# A minibinder for the DjlA N-terminal domain, side chain by side chain

Our target was a co-chaperone DjlA N-terminal domain-containing protein from Pseudomonadota.

Target sequence: MPSKLRAWFDHLGTLDHLDKQDTTLQRAFAVVIYHTITADDIETAKEKQRFASFFKQDFGLSDEQVSALHDEASRFDDDFEIYLDVLKEKIAVYPEIELKLMQVLNRMLTSHPFSEKEYEVFERIKLALFPKS

Starting sequence of the 86-residue minibinder: SKERIAKLKLAVQLMFELQAMYILLQMTKARLEAQGDKKNAKEAQKIIKKIDKLKEKIKKDPLSDKNVKLTEDIVDDFQAFMKKVN

Structure prediction before any mutation:
């Protein structure tokens, strides 16, 4: 990844108005991120750490809350399409949610050897969230 | 192959960056229009059009060696523009 592209995107300003108490939004982020990072059925320690960092930093969750959310995401992984629709509805009201999602997904791309299964998940996310007019 | 996978990963990263710039430019264009700044709102729209074209090109040809440079050129335009209007 060219350092110029990564530098601008990683330093994109934090969108601080995410409702930290919106548990539906938390679960939707968690399920979508989890589905992406476990597309090949393997979750690395680095991916798990980055999952935790995101929810601590952007949602203010404790270690215990993050652990519970991670367990919840694994249980609801089969509902990926439902939670993708939840994100789409939230994004229609607050497009800044999509900015945060793009940032976290981009950071996750460096956590695991990339695979065609992971590419397919990203293509599905793009189809849902990047409507072409 | 390893080379194909690396190019697909890069295409995904480029699409995320292009979409992020698109969202920010749409928000900025709306603000400029509300302020009556038609010149800069049109400039925002020109960059938005470049982004839309490149998103379509990457969808059709995610493995192209040109996609990185084309995206970097848009990032340069975007950053200069956002610095000017913010």
């Amino acid at each position: 990844m060219p350092s110029k592209l990564r530098a601008w995107f990683d330093h994109l300003g934090t969108l601080d108005h995410l409702d930290k108490q919106d548990t539906t939004l938390q679960r939707a982020f968690a399920v979508v991120i989890y589905h992406t990072i476990t597309a090949d059925d393997i979750e690395t320690a680095k991916e798990k750490q980055r999952f935790a960092s995101f929810f601590k930093q952007d949602f203010g969750l404790s270690d215990e809350q993050v652990s519970a959310l991670h367990d919840e995401a694994s249980r609801f992984d089969d509902d990926f399409e439902i939670y993708l629709d939840v994100l789409k509805e939230k994004i229609a009201v607050y497009p800044e949610i999509e900015l945060k999602l793009m940032q976290v997904l981009n950071r996750m791309l460096t956590s695991h050897p990339f695979s065609e299964k992971e590419y397919e998940v990203f293509e599905r996310i793009k189809l849902a969230l990047f409507p072409k007019s | 192959s390893k080379e194909r996978i690396a190019k697909l990963k890069l295409a995904v990263q480029l699409m995320f960056e292009l979409q992020a710039m698109y969202i920010l430019l749409q928000m900025t264009k709306a603000r400029l229009e509300a302020q009556g700044d038609k010149k800069n709102a049109k400039e925002a729209q020109k960059i938005i059009k470049k982004i839309d074209k490149l998103k379509e090109k990457i969808k059709k040809d995610p493995l192209s060696d040109k996609n990185v440079k084309l995206t970097e050129d848009i990032v340069d335009d975007f950053q200069a523009f956002m610095k000017k209007v913010n």

The site ran from Leu5, Trp8 and Phe9 on the target's first helix, across Met102 and Leu109, to Tyr119, Phe122 and Lys126. The binder laid helix 1 along this surface, with helix 3 beside the target's N-terminal end. All structures and changes in binding were computed, and none was checked by experiment.

We will compare each candidate with its parent, the best design up to that point. Changes always name binder residues.

## Around the target's first helix

We began with p.Gln13Phe, at a helix 1 glutamine that rested against target Leu109. This candidate was predicted to bind far worse. The ring met target Met1, Leu5 and Asn106 instead, and binder Met15 lost target Lys126. An aromatic ring here may have disturbed the seating of the helix.

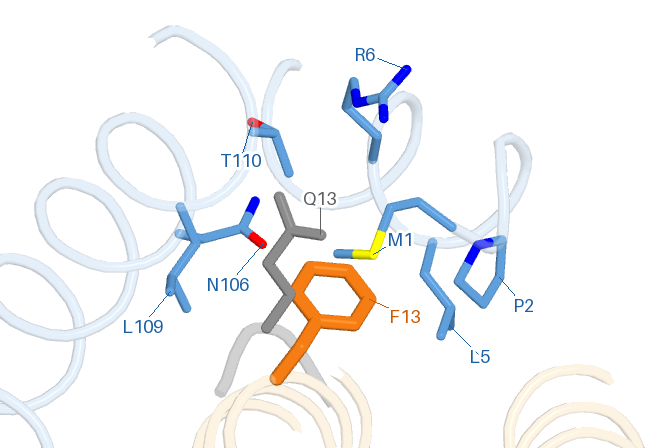
The change p.Gln13Phe, with the old side chain gray, the new one orange, and target residues including Met1, Leu5, Asn106 and Leu109 blue. Each close-up shows one of several predicted models, with close polar atoms joined by dashes; the discussion ignores those that don't recur across predictions.

On helix 3, p.Val75Phe replaced a valine touching target Leu5 and Trp8. The result was a better predicted binder and became the parent. Phenylalanine kept both partners and reached target Lys4, probably covering the patch more fully. Binder Glu17 gained a salt bridge to target Arg6, while binder Asp76 lost its bridge to target Lys4.

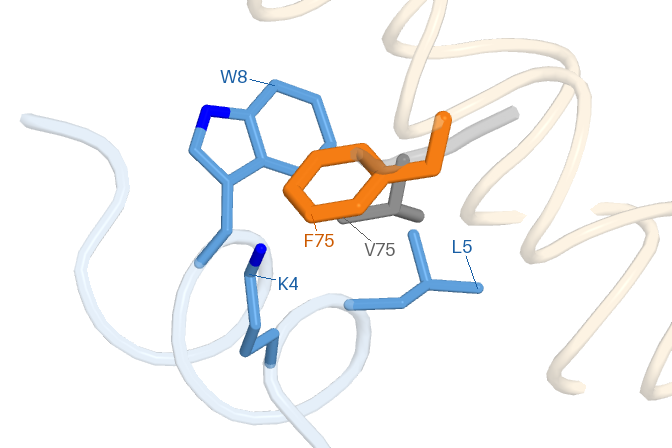
The change p.Val75Phe beside target Lys4, Leu5 and Trp8.

Next came p.Val12Met + p.Met27Leu on helix 1. The valine sat against target Tyr119 and Phe122, while the methionine only grazed target Glu96. The pair was predicted to bind worse. Binder Met12 extended to target Glu123 and Lys126, and binder Leu27 settled against Glu96. Nonpolar groups beside charges may have been costly, but neither change was tested alone.

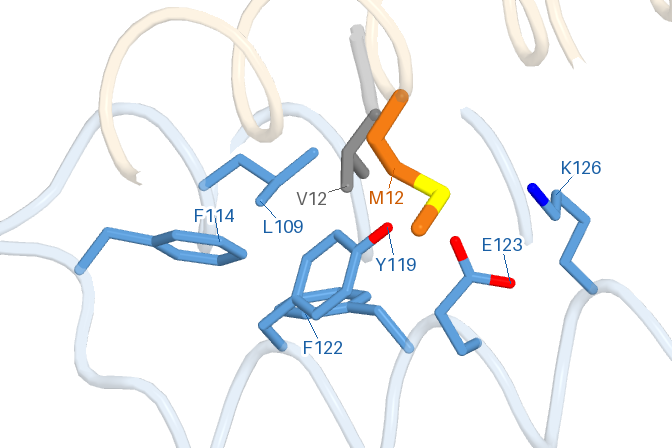
The change p.Val12Met near target Tyr119, Phe122, Glu123 and Lys126.

With p.Met21Tyr, a helix 1 methionine lying on target Trp8 became aromatic. This made a far poorer predicted binder. Tyrosine still touched Trp8, but binder Phe16 lost target Phe9 and binder Met15 lost target Lys126. The rigid ring perhaps could not fit where a flexible chain had.

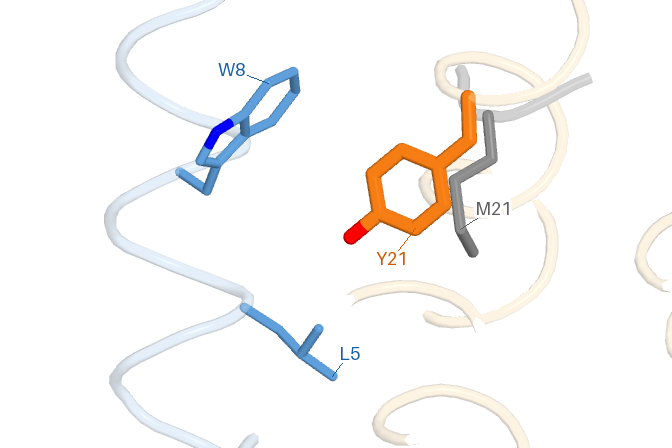
The change p.Met21Tyr beside target Leu5 and Trp8.

## The rim of the interface

On helix 2, p.Lys59Asp reversed the charge of a lysine with no lasting target partner. The candidate was predicted to bind better and was carried forward. Aspartate formed a salt bridge with target Lys126, an attraction that apparently outweighed the nearby negative charge of target Glu123. Elsewhere, binder Lys9 gained a hydrogen bond to the backbone of target Thr110.

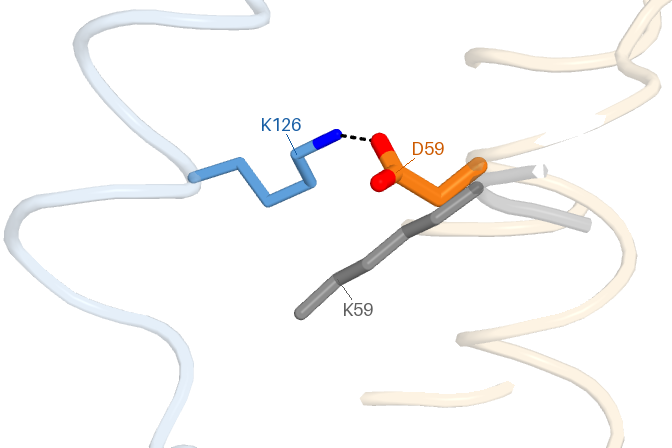
The change p.Lys59Asp beside target Lys126.

Late in helix 1 came p.Ile23Tyr + p.Met27Tyr. The isoleucine had touched target Pro95, Glu98 and Leu99, and the methionine target Pro95 and Glu96. A poorer predicted binder resulted. Binder Tyr23 lost Glu98, and binder Tyr27 found no stable contact, suggesting that one or both rings fitted this edge badly.

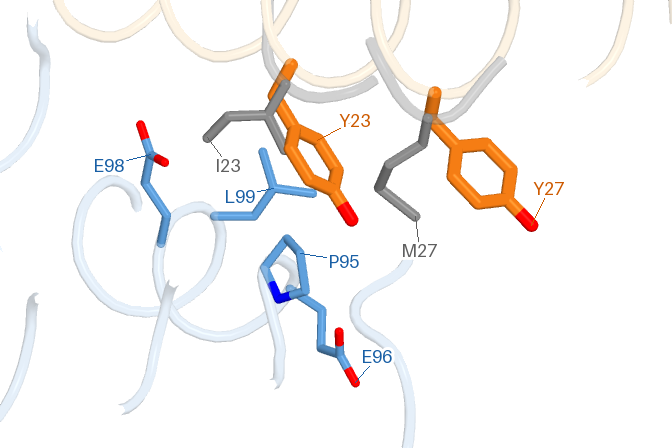
The changes p.Ile23Tyr + p.Met27Tyr near target Pro95, Glu96, Glu98 and Leu99.

At the other end of that helix, p.Ile5Leu reshaped a side chain resting on target Phe114 and Ser115. Predicted binding was about the same, and the parent stayed. Leucine exchanged Phe114 for target Glu116, seemingly an even trade.

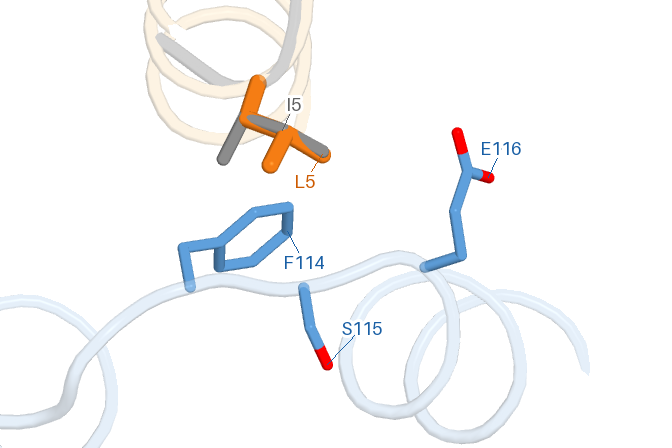
The change p.Ile5Leu beside target Phe114, Ser115 and Glu116.

Back on helix 3, p.Phe75Tyr added a hydroxyl to the ring covering target Lys4, Leu5 and Trp8. The candidate was a comparable predicted binder and was not kept. Its partners were unchanged, so the ring itself probably did the work.

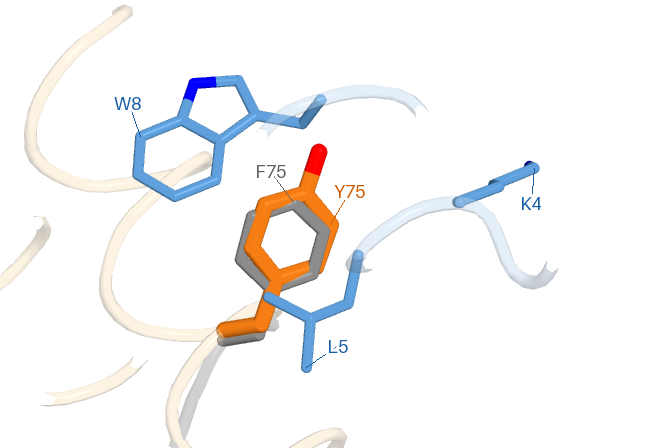
The change p.Phe75Tyr beside target Lys4, Leu5 and Trp8.

## Along the face of binder helix 1

Now consider p.Phe16Val, at a ring surrounded by target Phe9, Met102, Leu105, Asn106, Leu109 and Phe122. This candidate was predicted to bind worse. Valine reached only Phe9, Met102 and Phe122, likely leaving a largely hydrophobic pocket underfilled.

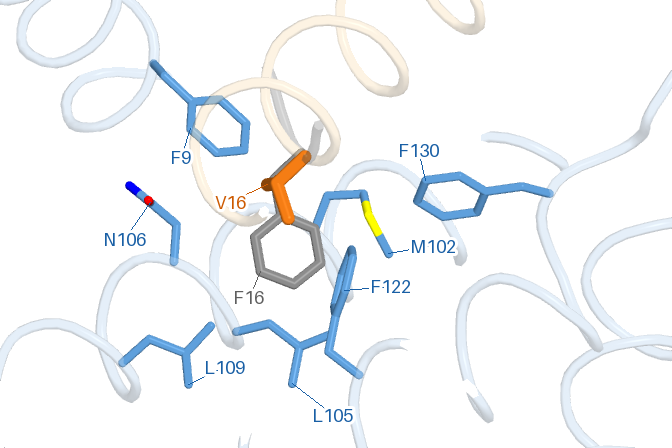
The change p.Phe16Val among target Phe9, Met102, Leu105, Leu109 and Phe122.

In p.Lys9Glu + p.Gln19Lys, both original residues made hydrogen bonds, the lysine to the backbone of target Thr110 and the glutamine to target Glu98. The combination was a far poorer predicted binder. Binder Lys19 formed a salt bridge with Glu98, but binder Glu9 kept only target Phe114. Glutamate cannot donate the bond that lysine did, which may have mattered, although the two effects could not be separated.

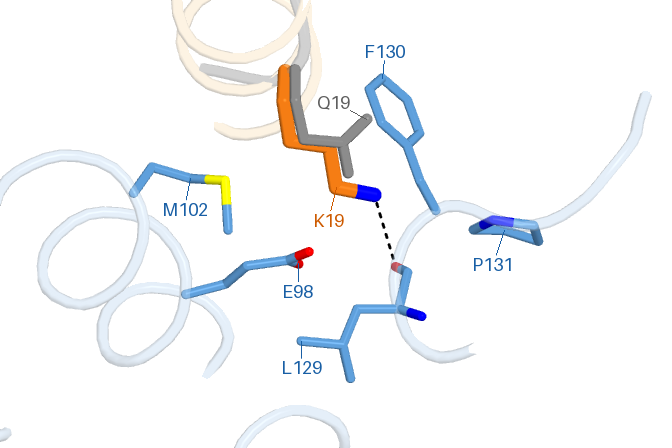
The change p.Gln19Lys near target Glu98, Met102 and Phe130.

Then p.Tyr22Arg + p.Leu24Phe replaced a tyrosine against target Pro131 and a leucine against target Trp8 and Leu99. Predicted binding hardly moved, and neither was kept. Arginine retained Pro131 and phenylalanine added target Leu12, but binder Lys9 lost its backbone hydrogen bond. Gains and losses may have cancelled.

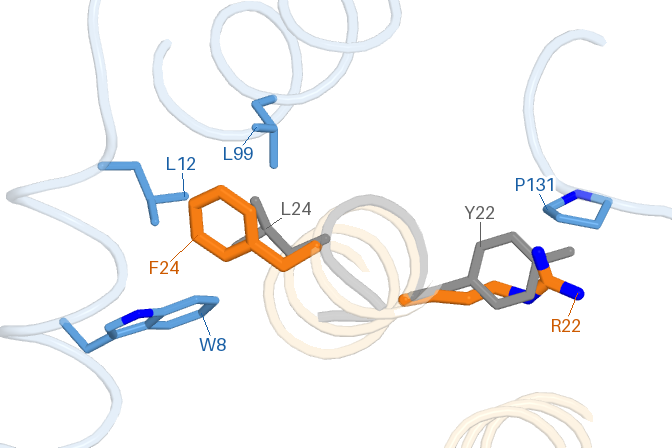
The changes p.Tyr22Arg + p.Leu24Phe near target Trp8, Leu12, Leu99 and Pro131.

The change p.Met15Trp enlarged a residue lying on target Phe122 and Lys126. This candidate was predicted to bind about as well as the parent, which remained. Tryptophan added target Phe130 while binder Gln19 lost its packing against target Glu98, so there seemed to be room for bulk but little reward.

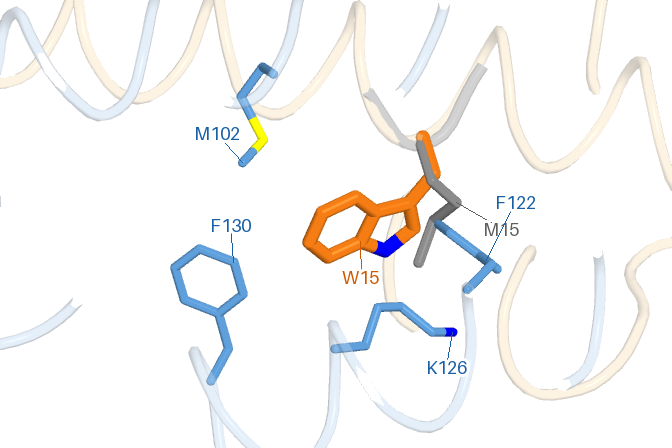
The change p.Met15Trp among target Met102, Phe122, Lys126 and Phe130.

With p.Ile5Val, the isoleucine on target Phe114 and Ser115 lost a carbon. The result was a similar predicted binder, and isoleucine stayed. Valine held only Phe114. Together with the leucine variant, this suggested a position tolerant of different aliphatic shapes.

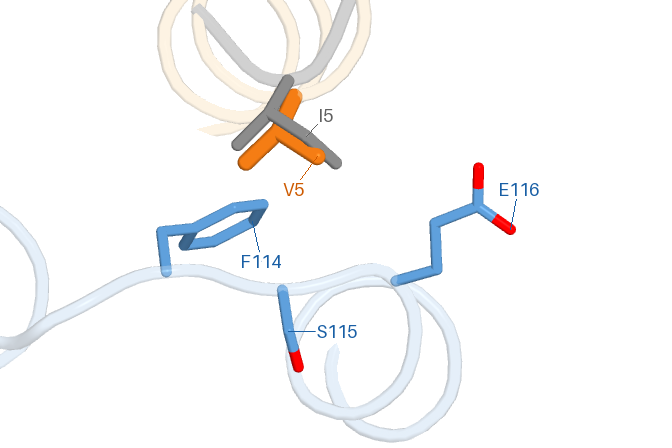
The change p.Ile5Val beside target Phe114, Ser115 and Glu116.

The pair p.Lys9Ile + p.Ile23Trp altered the lysine bonded to target Thr110 and the isoleucine on target Pro95, Glu98 and Leu99. It was predicted to bind far worse. Binder Ile9 gave up the hydrogen bond and turned toward target Tyr119 and Phe122, while binder Trp23 touched only target Pro95 and Glu96. Binder Arg4 also lost its salt bridge. Either change could have unsettled the helix.

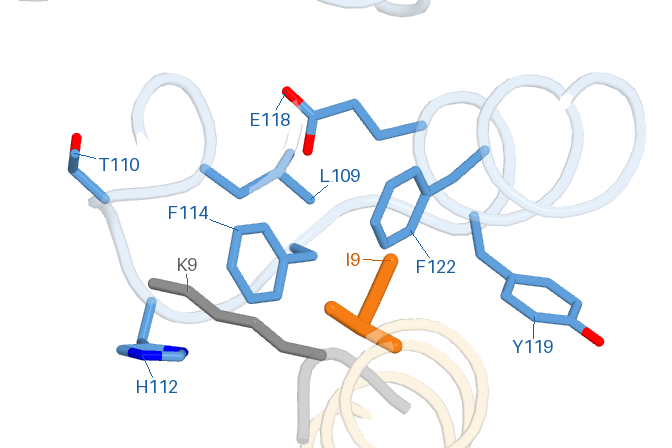
The change p.Lys9Ile near target Thr110, Phe114, Tyr119 and Phe122.

## The target's loops and neighboring helices

In p.Gln13Trp + p.Asp52Val, the glutamine had touched target Arg6 and Thr110, and the helix 2 aspartate had hydrogen-bonded to target Ser133. This candidate was a poorer predicted binder. Tryptophan reached target Met1 and Leu5 and bonded to target Asn106, but valine had no steady partner, and binder Glu17 lost its salt bridge. The new contacts apparently did not repay the losses.

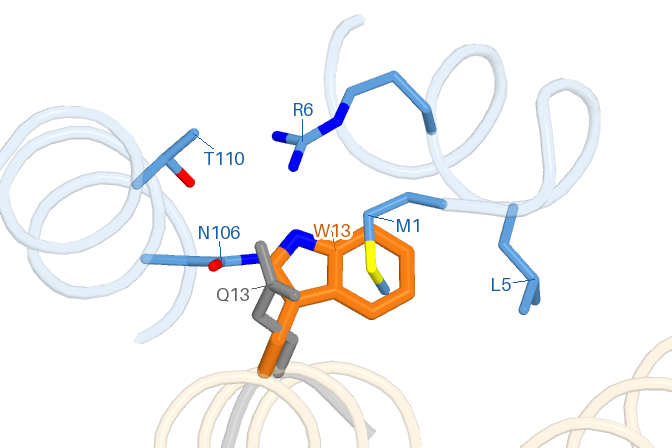
The change p.Gln13Trp among target Met1, Leu5, Arg6, Asn106 and Thr110.

Early in helix 1, p.Arg4Tyr replaced an arginine salt-bridged to target Glu116. Predicted binding was essentially level, so the parent stood. Tyrosine lay against the same glutamate and hydrogen-bonded to it, plausibly making up for the charge pair.

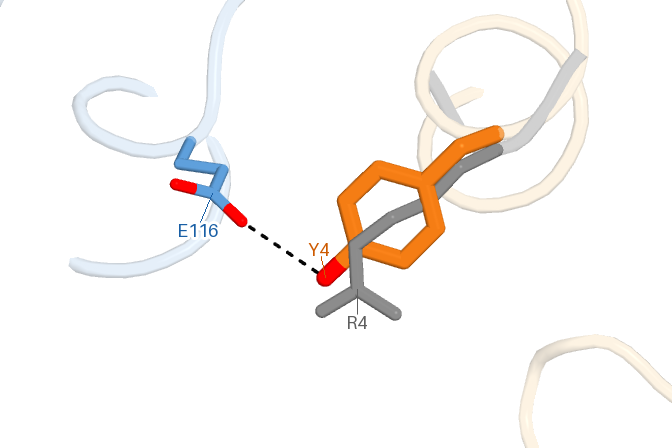
The change p.Arg4Tyr beside target Glu116.

Next, p.Val12Leu added a carbon to the valine facing target Tyr119 and Phe122. The candidate was predicted to bind far worse. Leucine also reached target Leu109 and Phe114, but binder Lys9 lost its hold on target Thr110. As the earlier methionine had hinted, this space probably suited a small side chain, whatever extra contacts a longer one made.

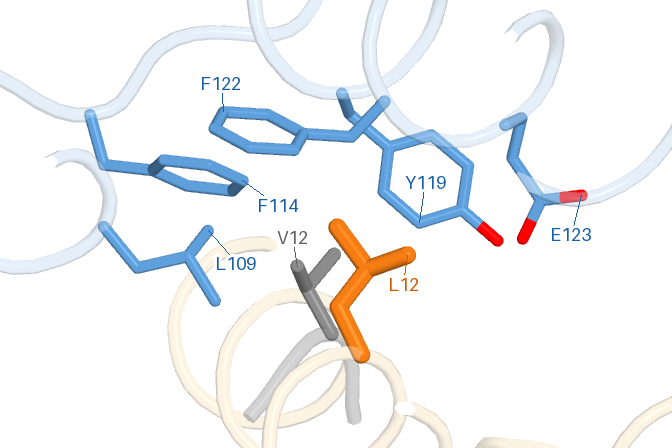
The change p.Val12Leu among target Leu109, Phe114, Tyr119 and Phe122.

With p.Gln13His + p.Ile23Lys, we returned to the glutamine beside target Arg6 and Thr110 and the isoleucine on target Pro95, Glu98 and Leu99. Together they gave a far poorer predicted binder. Histidine bonded to target Asn106, while lysine bridged to Glu98 and touched target Phe130, leaving Pro95 and Leu99. Lost hydrophobic packing may have contributed, as may the loss of binder Lys9's hydrogen bond.

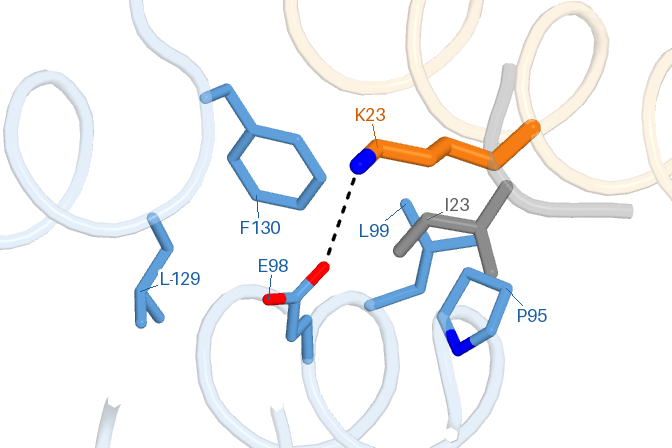
The change p.Ile23Lys near target Pro95, Glu98, Leu99 and Phe130.

The pair p.Glu17Val + p.Phe78Tyr spanned helices 1 and 3. The glutamate lay on target Leu5, Arg6 and Phe9, salt-bridged to the arginine, and the phenylalanine touched target Trp8. This candidate was predicted to bind better, and both changes were kept. Valine nestled among target Met1, Leu5, Trp8 and Phe9, tyrosine stayed on Trp8, and binder Gln13 gained a hydrogen bond to target Thr110. A nonpolar residue plausibly suited this patch better than a charge, though neither change was isolated.

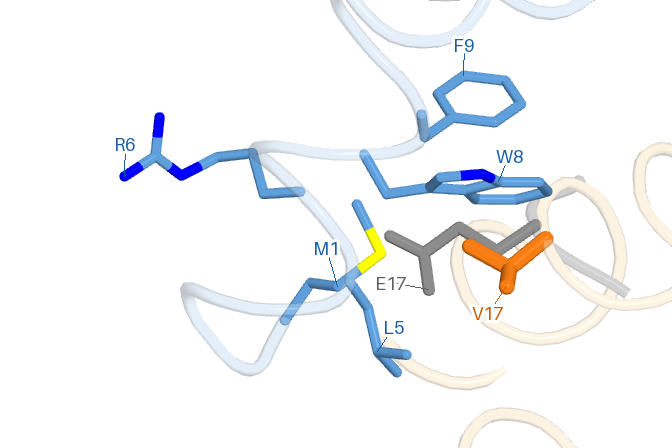
The change p.Glu17Val among target Met1, Leu5, Arg6, Trp8 and Phe9.

## The whole interface

The best design carried p.Glu17Val + p.Lys59Asp + p.Val75Phe + p.Phe78Tyr. It was a far better predicted binder than the start, and its interface was modelled with confidence.

Final sequence: SKERIAKLKLAVQLMFVLQAMYILLQMTKARLEAQGDKKNAKEAQKIIKKIDKLKEKIDKDPLSDKNVKLTEDIFDDYQAFMKKVN

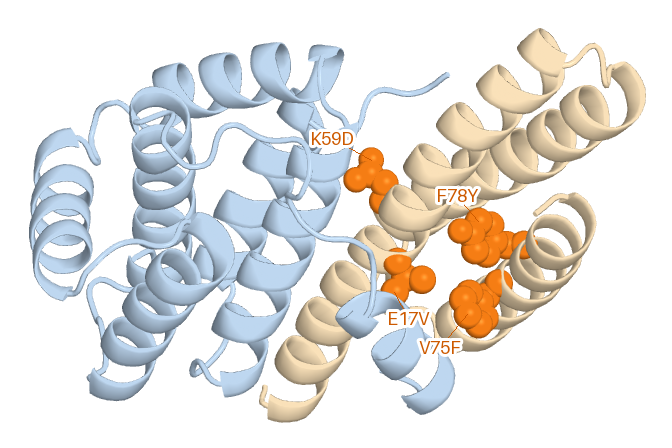
The final complex, with the target pale blue, the binder pale orange, and side chains that differ from the start as orange spheres.

So what does this target want? Along binder helix 1, the predictions favored a large aromatic residue at 16 in the central pocket, a compact valine at 12 against target Tyr119 and Phe122, and a flexible methionine at 21 on target Trp8. They favored covering the target's first helix with a ring at binder position 75 and with binder Val17 and Tyr78, tested only together. At the rim, they favored an acid at binder position 59, facing target Lys126.

Binder positions 4, 5 and 15 tolerated the substitutions tried. Binder Lys9, Gln13 and Ile23 seemed worth keeping, although most of that evidence came from paired changes. The predictions argued against shrinking position 16, lengthening 12, or placing rings at 13 and 21, even when the new side chain touched more of the target.